Mutating a minibinder against a polymer-forming cytoskeletal protein

The target was a polymer-forming cytoskeletal protein from Paenibacillaceae, possibly just one domain of it. Its binding site was a stretch of beta strands and short loops in the second half of the chain.

Target sequence: MRRKNKQPAGTRYTLIGLGTSAQGKLECEANLRIEGHFQGEIECAGQVVIGETGEAKSSIRGAEIIVAGHVIGDIVSEGKLTITGSGQVDGNVNVTKLVIVEGGLLNGSSHMEREAAVQAFSKNKDKDMEKGSDKQADKSPVKKQTPRPEAG

Starting 77-residue minibinder: QRANFSIIIIQLRVEPPDNLPGLLRVYFRFKFSDGTYVDMEFFVPRNEEGTLEFTAENFDRILEEGAEMELRARKKQ

Predicted complex (target, then binder):
């Protein structure tokens, strides 16, 4: 029997569709797209896309991550994270490049790794582990003088 | 000089400004080691995609400039 529908090698993906809720640990060797709700852990070798209708209460590790919906959890990638104009990330991010489209929101701490760094981000530098008392406090802006990010 | 004054970014937003269509408004919320939170905003030219890119190099520069601006503001007042 001959296969008739061959997907391109670089475009295969797993889809969690709108209206689906799932929880657990998701390990994916290729690409992953989430349009429904997922809770747990995501480890993907390829690209992870959280679509505009998607919500992931999950840690996410992927080669490239695009957030157009909502992520609650930490994101780790040796590549790029893109937060689109409808996207929001609540959690800590450790990536080599961050792209934010106007409208996008990152609510949590960010750490940018240099491209030569190994993805073992815990390789050293977890020595400040006690600082859990600075939670929130929401002081008004004291003033606003600008660092100037580069437009890309 | 400022040896104990460290800073991290805990919120980052990119928005179009209301009356400046050629610009993007970038918000940072900084958290300083003394527990102070400071919001800073600035405006950059908008590219066609309405995107901003951050890497380790410019992120470190942003953190350094944010810390310097805050320290100078505290000395003035």
């Amino acid at each position: 029997m001959r296969r008739k529908n061959k997907q391109p090698a670089g475009t295969r993906y797993t889809l969690i569709g709108l209206g689906t809720s799932a929880q657990g640990k998701l390990e994916c060797e290729a690409n992953l797209r989430i349009e429904g709700h997922f809770q747990g852990e995501i480890e993907c070798a390829g690209q992870v896309v959280i679509g505009e209708t998607g919500e992931a209460k999950s840690s996410i590790r992927g080669a490239e991550i695009i957030v157009a919906g909502h992520v609650i959890g930490d994101i780790v990638s040796e590549g790029k994270l893109t937060i689109t104009g409808s996207g929001q990330v609540d959690g800590n991010v450790n990536v080599t490049k961050l792209v934010i489209v106007e409208g996008g929101l990152l609510n949590g701490s960010s750490h940018m790794e240099r491209e030569a760094a190994v993805q073992a981000f815990s390789k050293n530098k977890d020595k400040d582990m006690e600082k859990g008392s600075d939670k929130q406090a929401d002081k008004s802006p004291v003033k606003k003088q600008t660092p100037r990010p580069e437009a890309g | 000089q400022r040896a104990n004054f460290s800073i991290i970014i805990i919120q980052l937003r990119v928005e179009p400004p209301d009356n400046l269509p050629g610009l993007l408004r970038v918000y940072f919320r900084f958290k300083f080691s003394d527990g102070t939170y400071v919001d800073m905003e600035f405006f950059v030219p908008r590219n066609e995609e309405g995107t901003l890119e951050f890497t380790a190099e410019n992120f470190d520069r942003i953190l350094e400039e944010g810390a310097e601006m805050e320290l100078r503001a505290r000395k003035k007042q």

The structures and binding effects here were all computed rather than measured, so they may be mistaken. Each variant was made from, and compared with, the best design at that point, which I call the parent sequence. Mutated positions always belong to the binder, and residues numbered 96 and up belong to the target.

Incorporating V to L at position 26, F to S at position 42 and F to Q at position 59 was predicted to reduce affinity sharply. F59, on the helix, had rested against target S110 and M112, while the two strand residues had no lasting target contact. No reliable complex emerged. Losing two aromatic rings may have hurt both the interface and the fold.

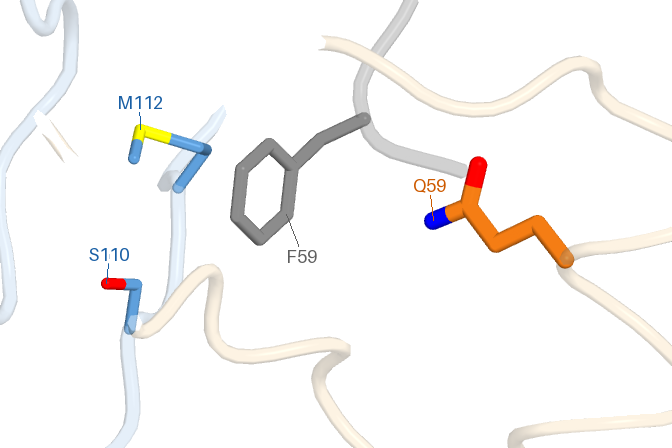
F to Q at position 59, laid onto the parent's pose near target S110 and M112, with the old side chain gray, the new one orange and target residues blue. Throughout, dashed lines are the polar contacts of just the one model drawn; the discussion ignores those that don't recur across predictions.

So here's the deal with the variant carrying F to G at position 54, A to N at position 56 and G to E at position 66: predicted binding was far worse. F54 had paired its backbone with target L98 and covered L98 and I100, while A56 sat against M112 and R114. The binder could no longer be placed with confidence. Glycine would strip away that hydrophobic cover and loosen the fourth strand, though its effect wasn't isolated.

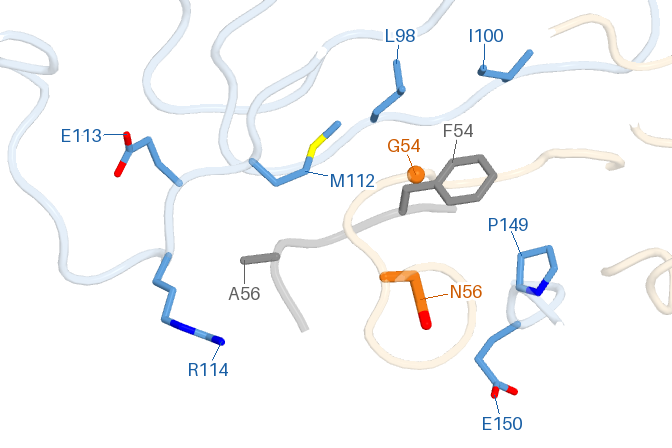
F to G at position 54 and A to N at position 56, laid onto the parent's pose near target L98, I100, M112 and R114.

Per the model, binding after V to L at position 14 moved far downward from the parent sequence. V14, in the first strand, had nestled against target I100 and E102 and made backbone hydrogen bonds with G103 and G104. Leucine gave no dependable binding mode. It is longer and branches farther from the backbone, which suggests this spot needed a compact side chain.

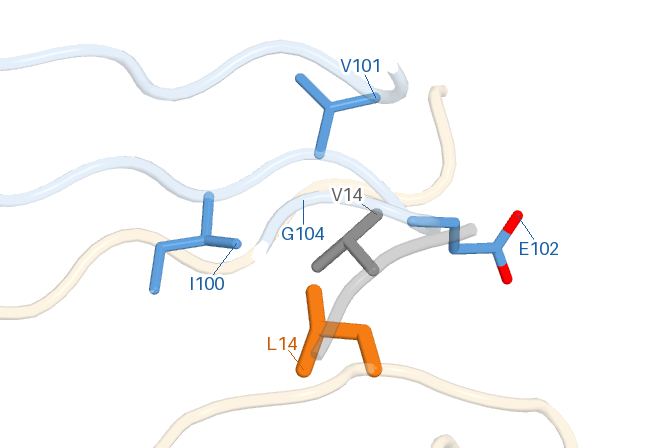
V to L at position 14, with target I100, V101, E102 and G104.

Incorporating K to R at position 31, E to S at position 41 and D to Q at position 60 cut predicted affinity heavily. Only D60, on the helix, had steadily engaged the target, through a salt bridge to R114. Neutral glutamine cannot replace that charge pair, a plausible cause, although the complex was too uncertain to inspect.

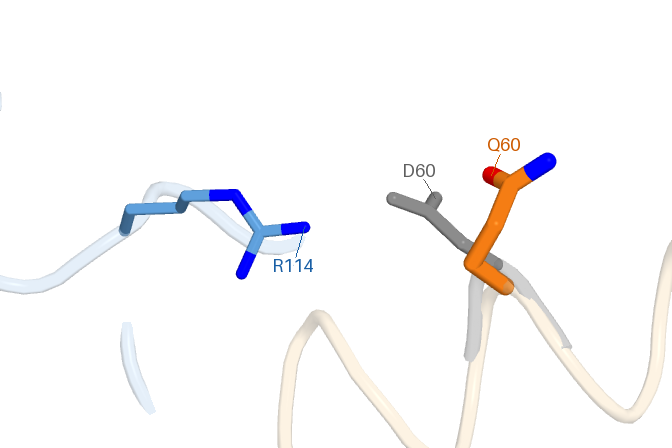
D to Q at position 60, laid onto the parent's pose beside target R114.

The variant with K to R at position 31, L to I at position 52 and F to H at position 59 was predicted to bind better. H59 kept a ring against target S110 and M112 and added a hydrogen bond to S110. I52 retained the backbone bond to target I100, and R31 stayed off the interface. Histidine's polar ring and isoleucine's preference for strands could both have helped, and the binder also shifted. This became the parent sequence.

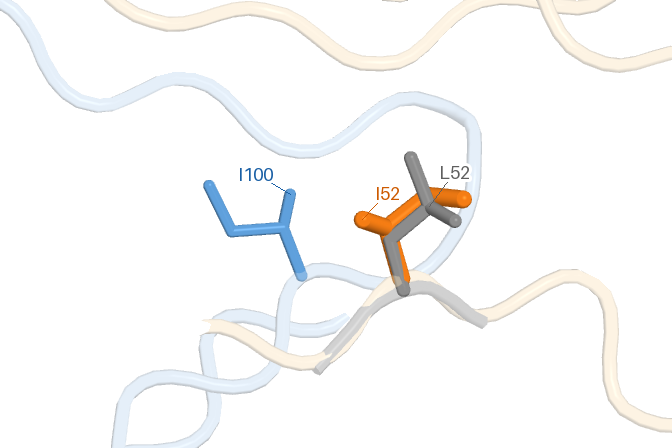
L to I at position 52 beside target I100, with the old binder laid onto the new pose.

Modelled binding after I to Y at position 9, E to Q at position 53 and T to M at position 55 fell steeply. E53 had lain across target K97 and V99, forming a salt bridge with K97, whereas I9 and T55 only grazed the target. With no trustworthy complex to examine, either the lost charge or the added bulk could have been responsible.

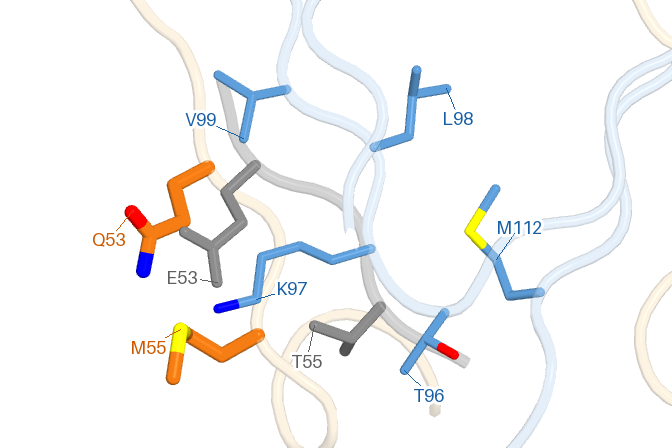
E to Q at position 53 and T to M at position 55, laid onto the parent's pose near target T96, K97, V99 and M112.

Incorporating E to A at position 65 left predicted affinity about where it was. Neither side chain at this helix position held a steady target contact, and the mutation wasn't kept.

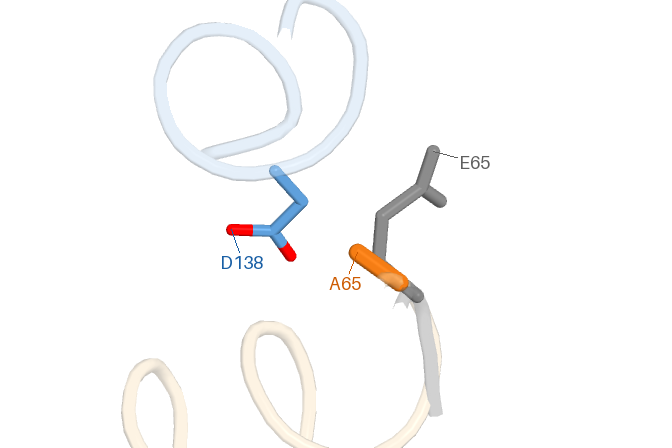
E to A at position 65 with target D138, the old binder laid onto the new pose.

Here's the deal with L to I at position 12: the variant bound better in the model. Both residues, in the first strand, touched target I100 and made a backbone hydrogen bond with L106, but isoleucine also packed against L106. Moving the branch point apparently fitted the same hydrophobic volume more snugly. The mutation joined the parent sequence.

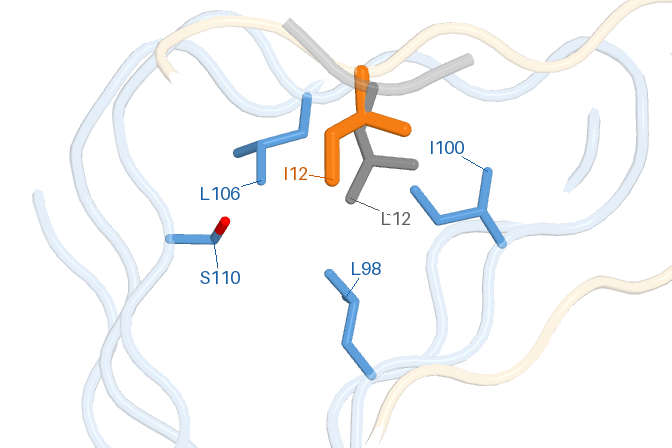
L to I at position 12, with target L98, I100, L106 and S110.

Per the model, binding after L to M at position 20, L to Y at position 23 and E to D at position 49 moved neither up nor down appreciably. Positions 20 and 23 had no lasting target contact, and either acid at loop position 49 merely brushed target V101. The parent sequence stayed.

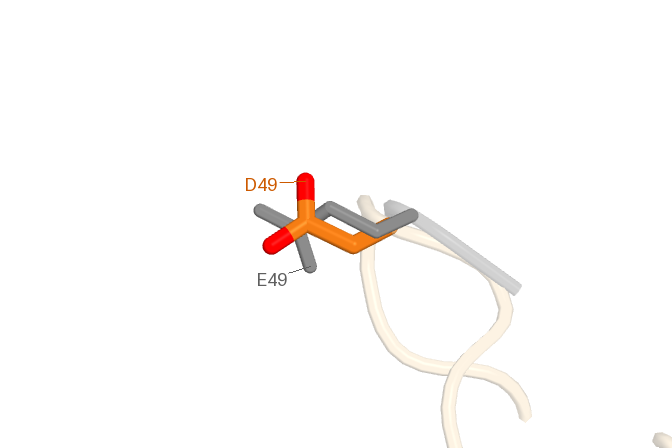
E to D at position 49, the old binder laid onto the new pose, with no target residue close enough to draw.

Incorporating I to Y at position 10, T to S at position 55 and E to L at position 57 greatly reduced predicted affinity. Y10 kept the backbone bond to target G108, S55 still skimmed T96 and M112, and L57 still skimmed R114. The contacts didn't explain this loss.

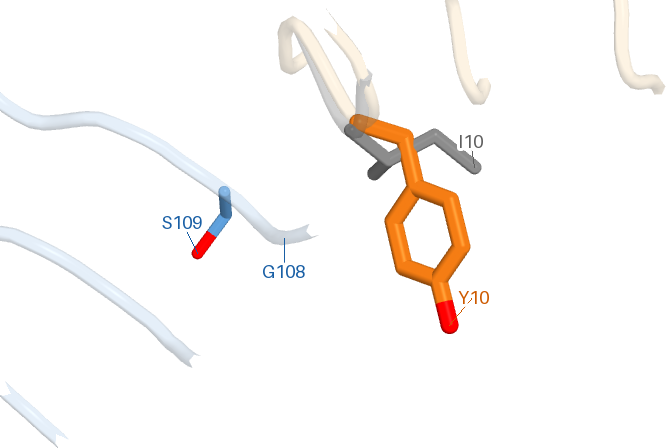
I to Y at position 10 near target G108 and S109, with the old binder laid onto the new pose.

The variant combining I to F at position 12, E to D at position 49 and A to L at position 56 was expected to bind far worse, and no convincing complex formed. I12 had fitted against target I100 and L106, and A56 against M112 and R114. Since D49 had been tolerated earlier, crowding at one or both enlarged positions seemed likelier to blame.

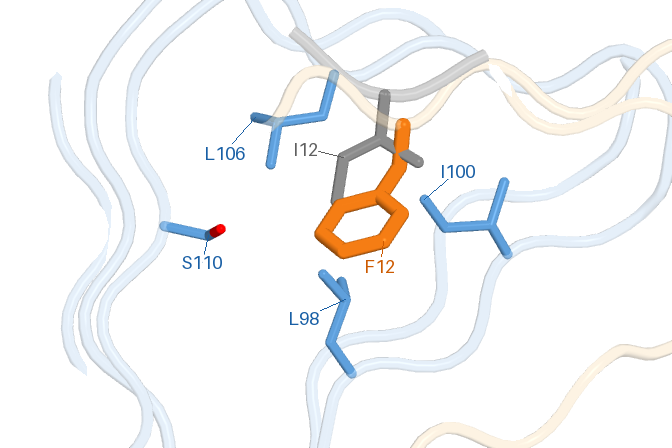
I to F at position 12, laid onto the parent's pose among target L98, I100, L106 and S110.

Computed binding after I to S at position 12, E to R at position 53 and E to F at position 57 dropped a long way, leaving the binder's placement uncertain. Serine would give up I12's hydrophobic contact with target I100 and L106, and arginine would put a positive charge beside K97, formerly E53's partner. Either could have mattered, while E57 had hardly reached target R114.

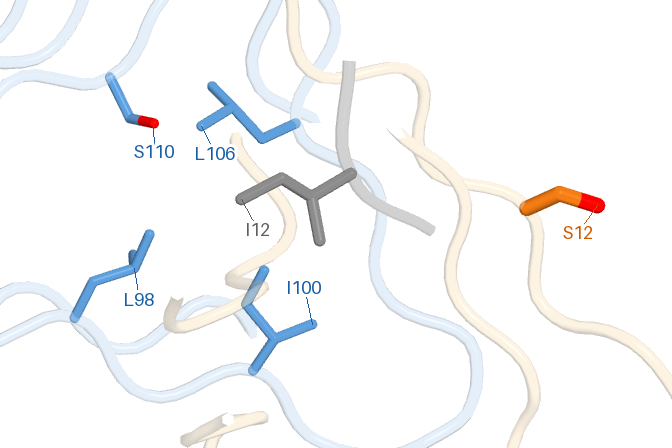
I to S at position 12, laid onto the parent's pose among target L98, I100, L106 and S110.

Incorporating R to V at position 13, G to Y at position 50 and F to V at position 54 was predicted to weaken binding severely. R13 had leaned on target L105, G50 had made a backbone bond with E102, and F54 had both paired with and covered L98. No credible complex remained. Tyrosine may have distorted a loop that relied on glycine's flexibility, but the two valines also offered less reach.

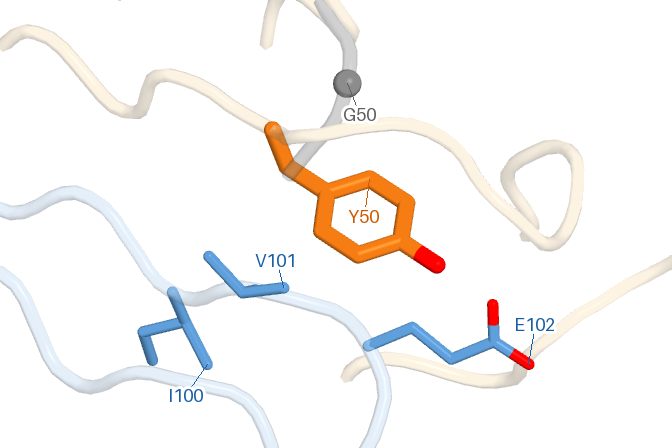
G to Y at position 50, with target I100, V101 and E102.

As for the variant with I to T at position 12, R to K at position 46 and T to S at position 51, it bound worse in the model. The binder shifted, and K46 preserved the salt bridge to target E102. T12 kept its backbone bond and its contact with I100 but stopped packing against L106, while S51 held V101 and lost V99. Thinner hydrophobic contact on both strands was the likely cost.

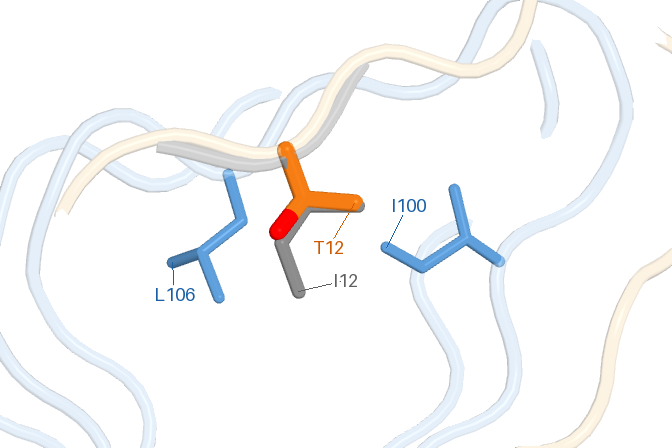
I to T at position 12 near target I100 and L106, with the old binder laid onto the new pose.

Per the model, binding after M to K at position 69 stayed about level with the parent sequence. This helix position had no regular target partner before or after, and methionine was retained.

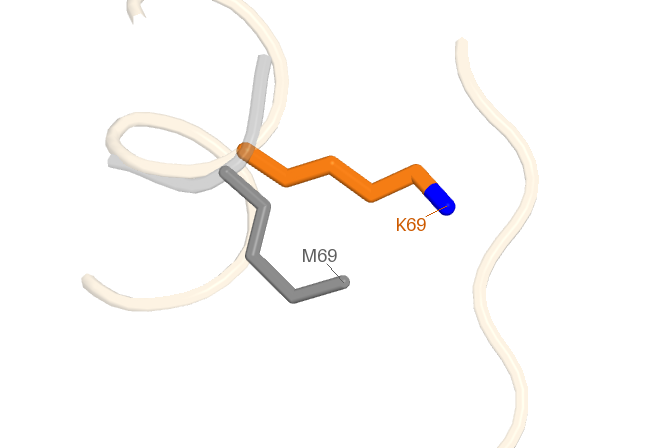
M to K at position 69, the old binder laid onto the new pose, with no target residue near enough to show.

Incorporating F to Y at position 43 made little difference to predicted affinity. The binder shifted, and this third-strand residue, previously clear of the target, came into faint contact with Q145 and R148, outside the main site. The parent sequence was unchanged.

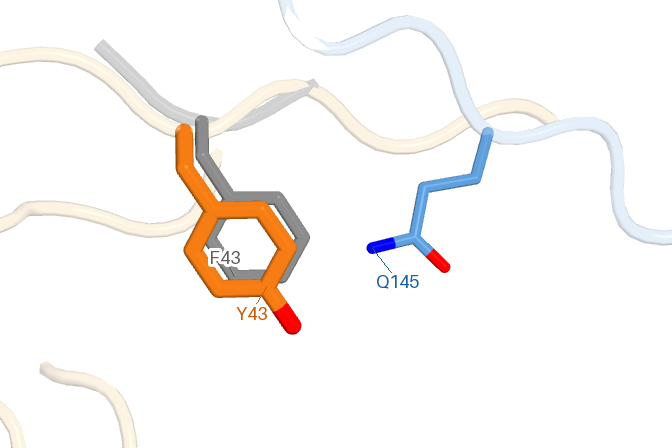
F to Y at position 43 near target Q145, with the old binder laid onto the new pose.

Here's the deal with P to H at position 16, F to Y at position 43 and V to F at position 44: predicted binding improved. In the loop after the first strand, H16 settled against target E102, which proline had only brushed. Y43 and F44 made no steady target contact. Y43 alone had been neutral, so H16's contact or an internal effect of F44 seemed the likelier explanation. All three entered the parent sequence.

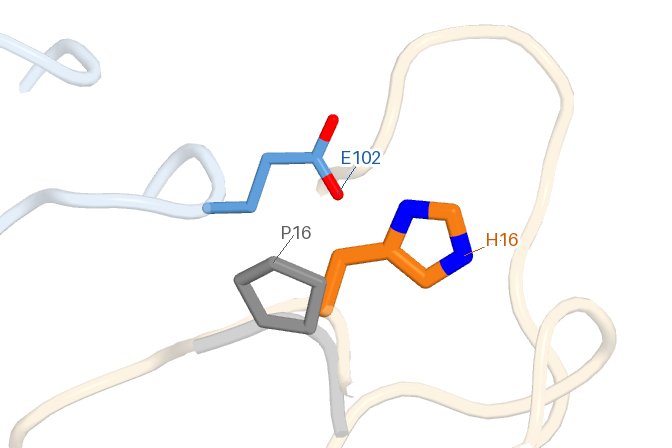
P to H at position 16, beside target E102.

Modelled binding after L to Y at position 23, F to M at position 54 and N to D at position 58 held roughly steady. M54 kept both backbone and side-chain contact with target L98, although positions 52 and 54 stopped packing against I100. Y23 stayed off the interface, and D58 just reached target Q136. Methionine seemed a passable hydrophobic substitute, but the variant wasn't carried forward.

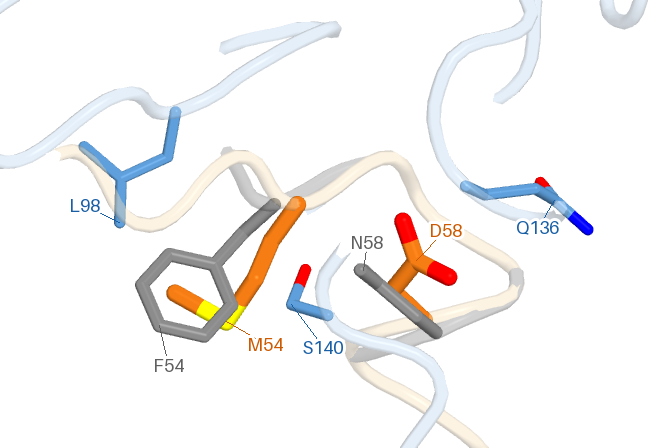
F to M at position 54 and N to D at position 58 near target L98, Q136 and S140, with the old binder laid onto the new pose.

Incorporating E to M at position 15, H to D at position 16 and L to F at position 24 lowered predicted affinity drastically. Positions 16 and 24 still lay against target E102, but D16 brought a negative charge close to it. Position 15 lost its light touch on target G103, and I52 lost its packing against I100. Charge repulsion was a plausible cause, though it wasn't tested alone.

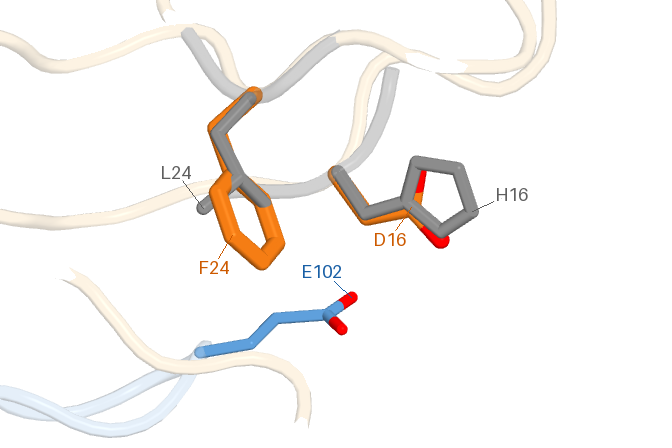
H to D at position 16 and L to F at position 24 beside target E102, with the old binder laid onto the new pose.

The best design overall carried I12, H16, R31, Y43, F44, I52 and H59. It was predicted to bind far better than the start, with a confidently modelled interface.

Final sequence: QRANFSIIIIQIRVEHPDNLPGLLRVYFRFRFSDGTYVDMEFYFPRNEEGTIEFTAENHDRILEEGAEMELRARKKQ

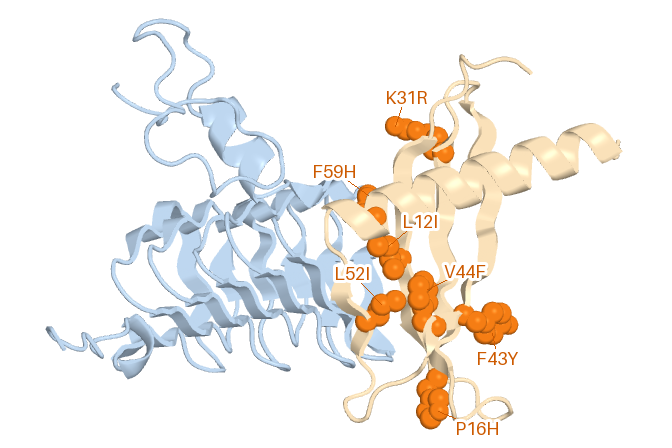
The final complex, with the target pale blue, the binder pale orange and side chains that differ from the start as orange spheres.

The predictions favored a binder that paired two strands with the target's backbone: positions 9 to 14 along target G103 to S110, and positions 50 to 54 along L98 to E102. Compact, beta-branched hydrophobic residues suited the patch around target I100 and L106, with the clearest evidence for I12 and V14. The other strand did well with G50 leading in, T51 against target V99 and V101, I52 against I100, and phenylalanine or methionine at position 54 over L98. On the helix, small A56 suited target M112, and H59 offered both a ring and a hydrogen bond to S110.

Around that core, the favored designs matched charges, pairing binder E53 with target K97, D60 with R114, and R46 with E102, which H16 also touched. The predictions argued against leucine at position 14 and, less firmly because the mutations came in groups, against aromatic or polar residues at 12, extra bulk at 50 or 56, a small residue at 54, losing the acids at 53 or 60, and placing an acid at 16 beside target E102.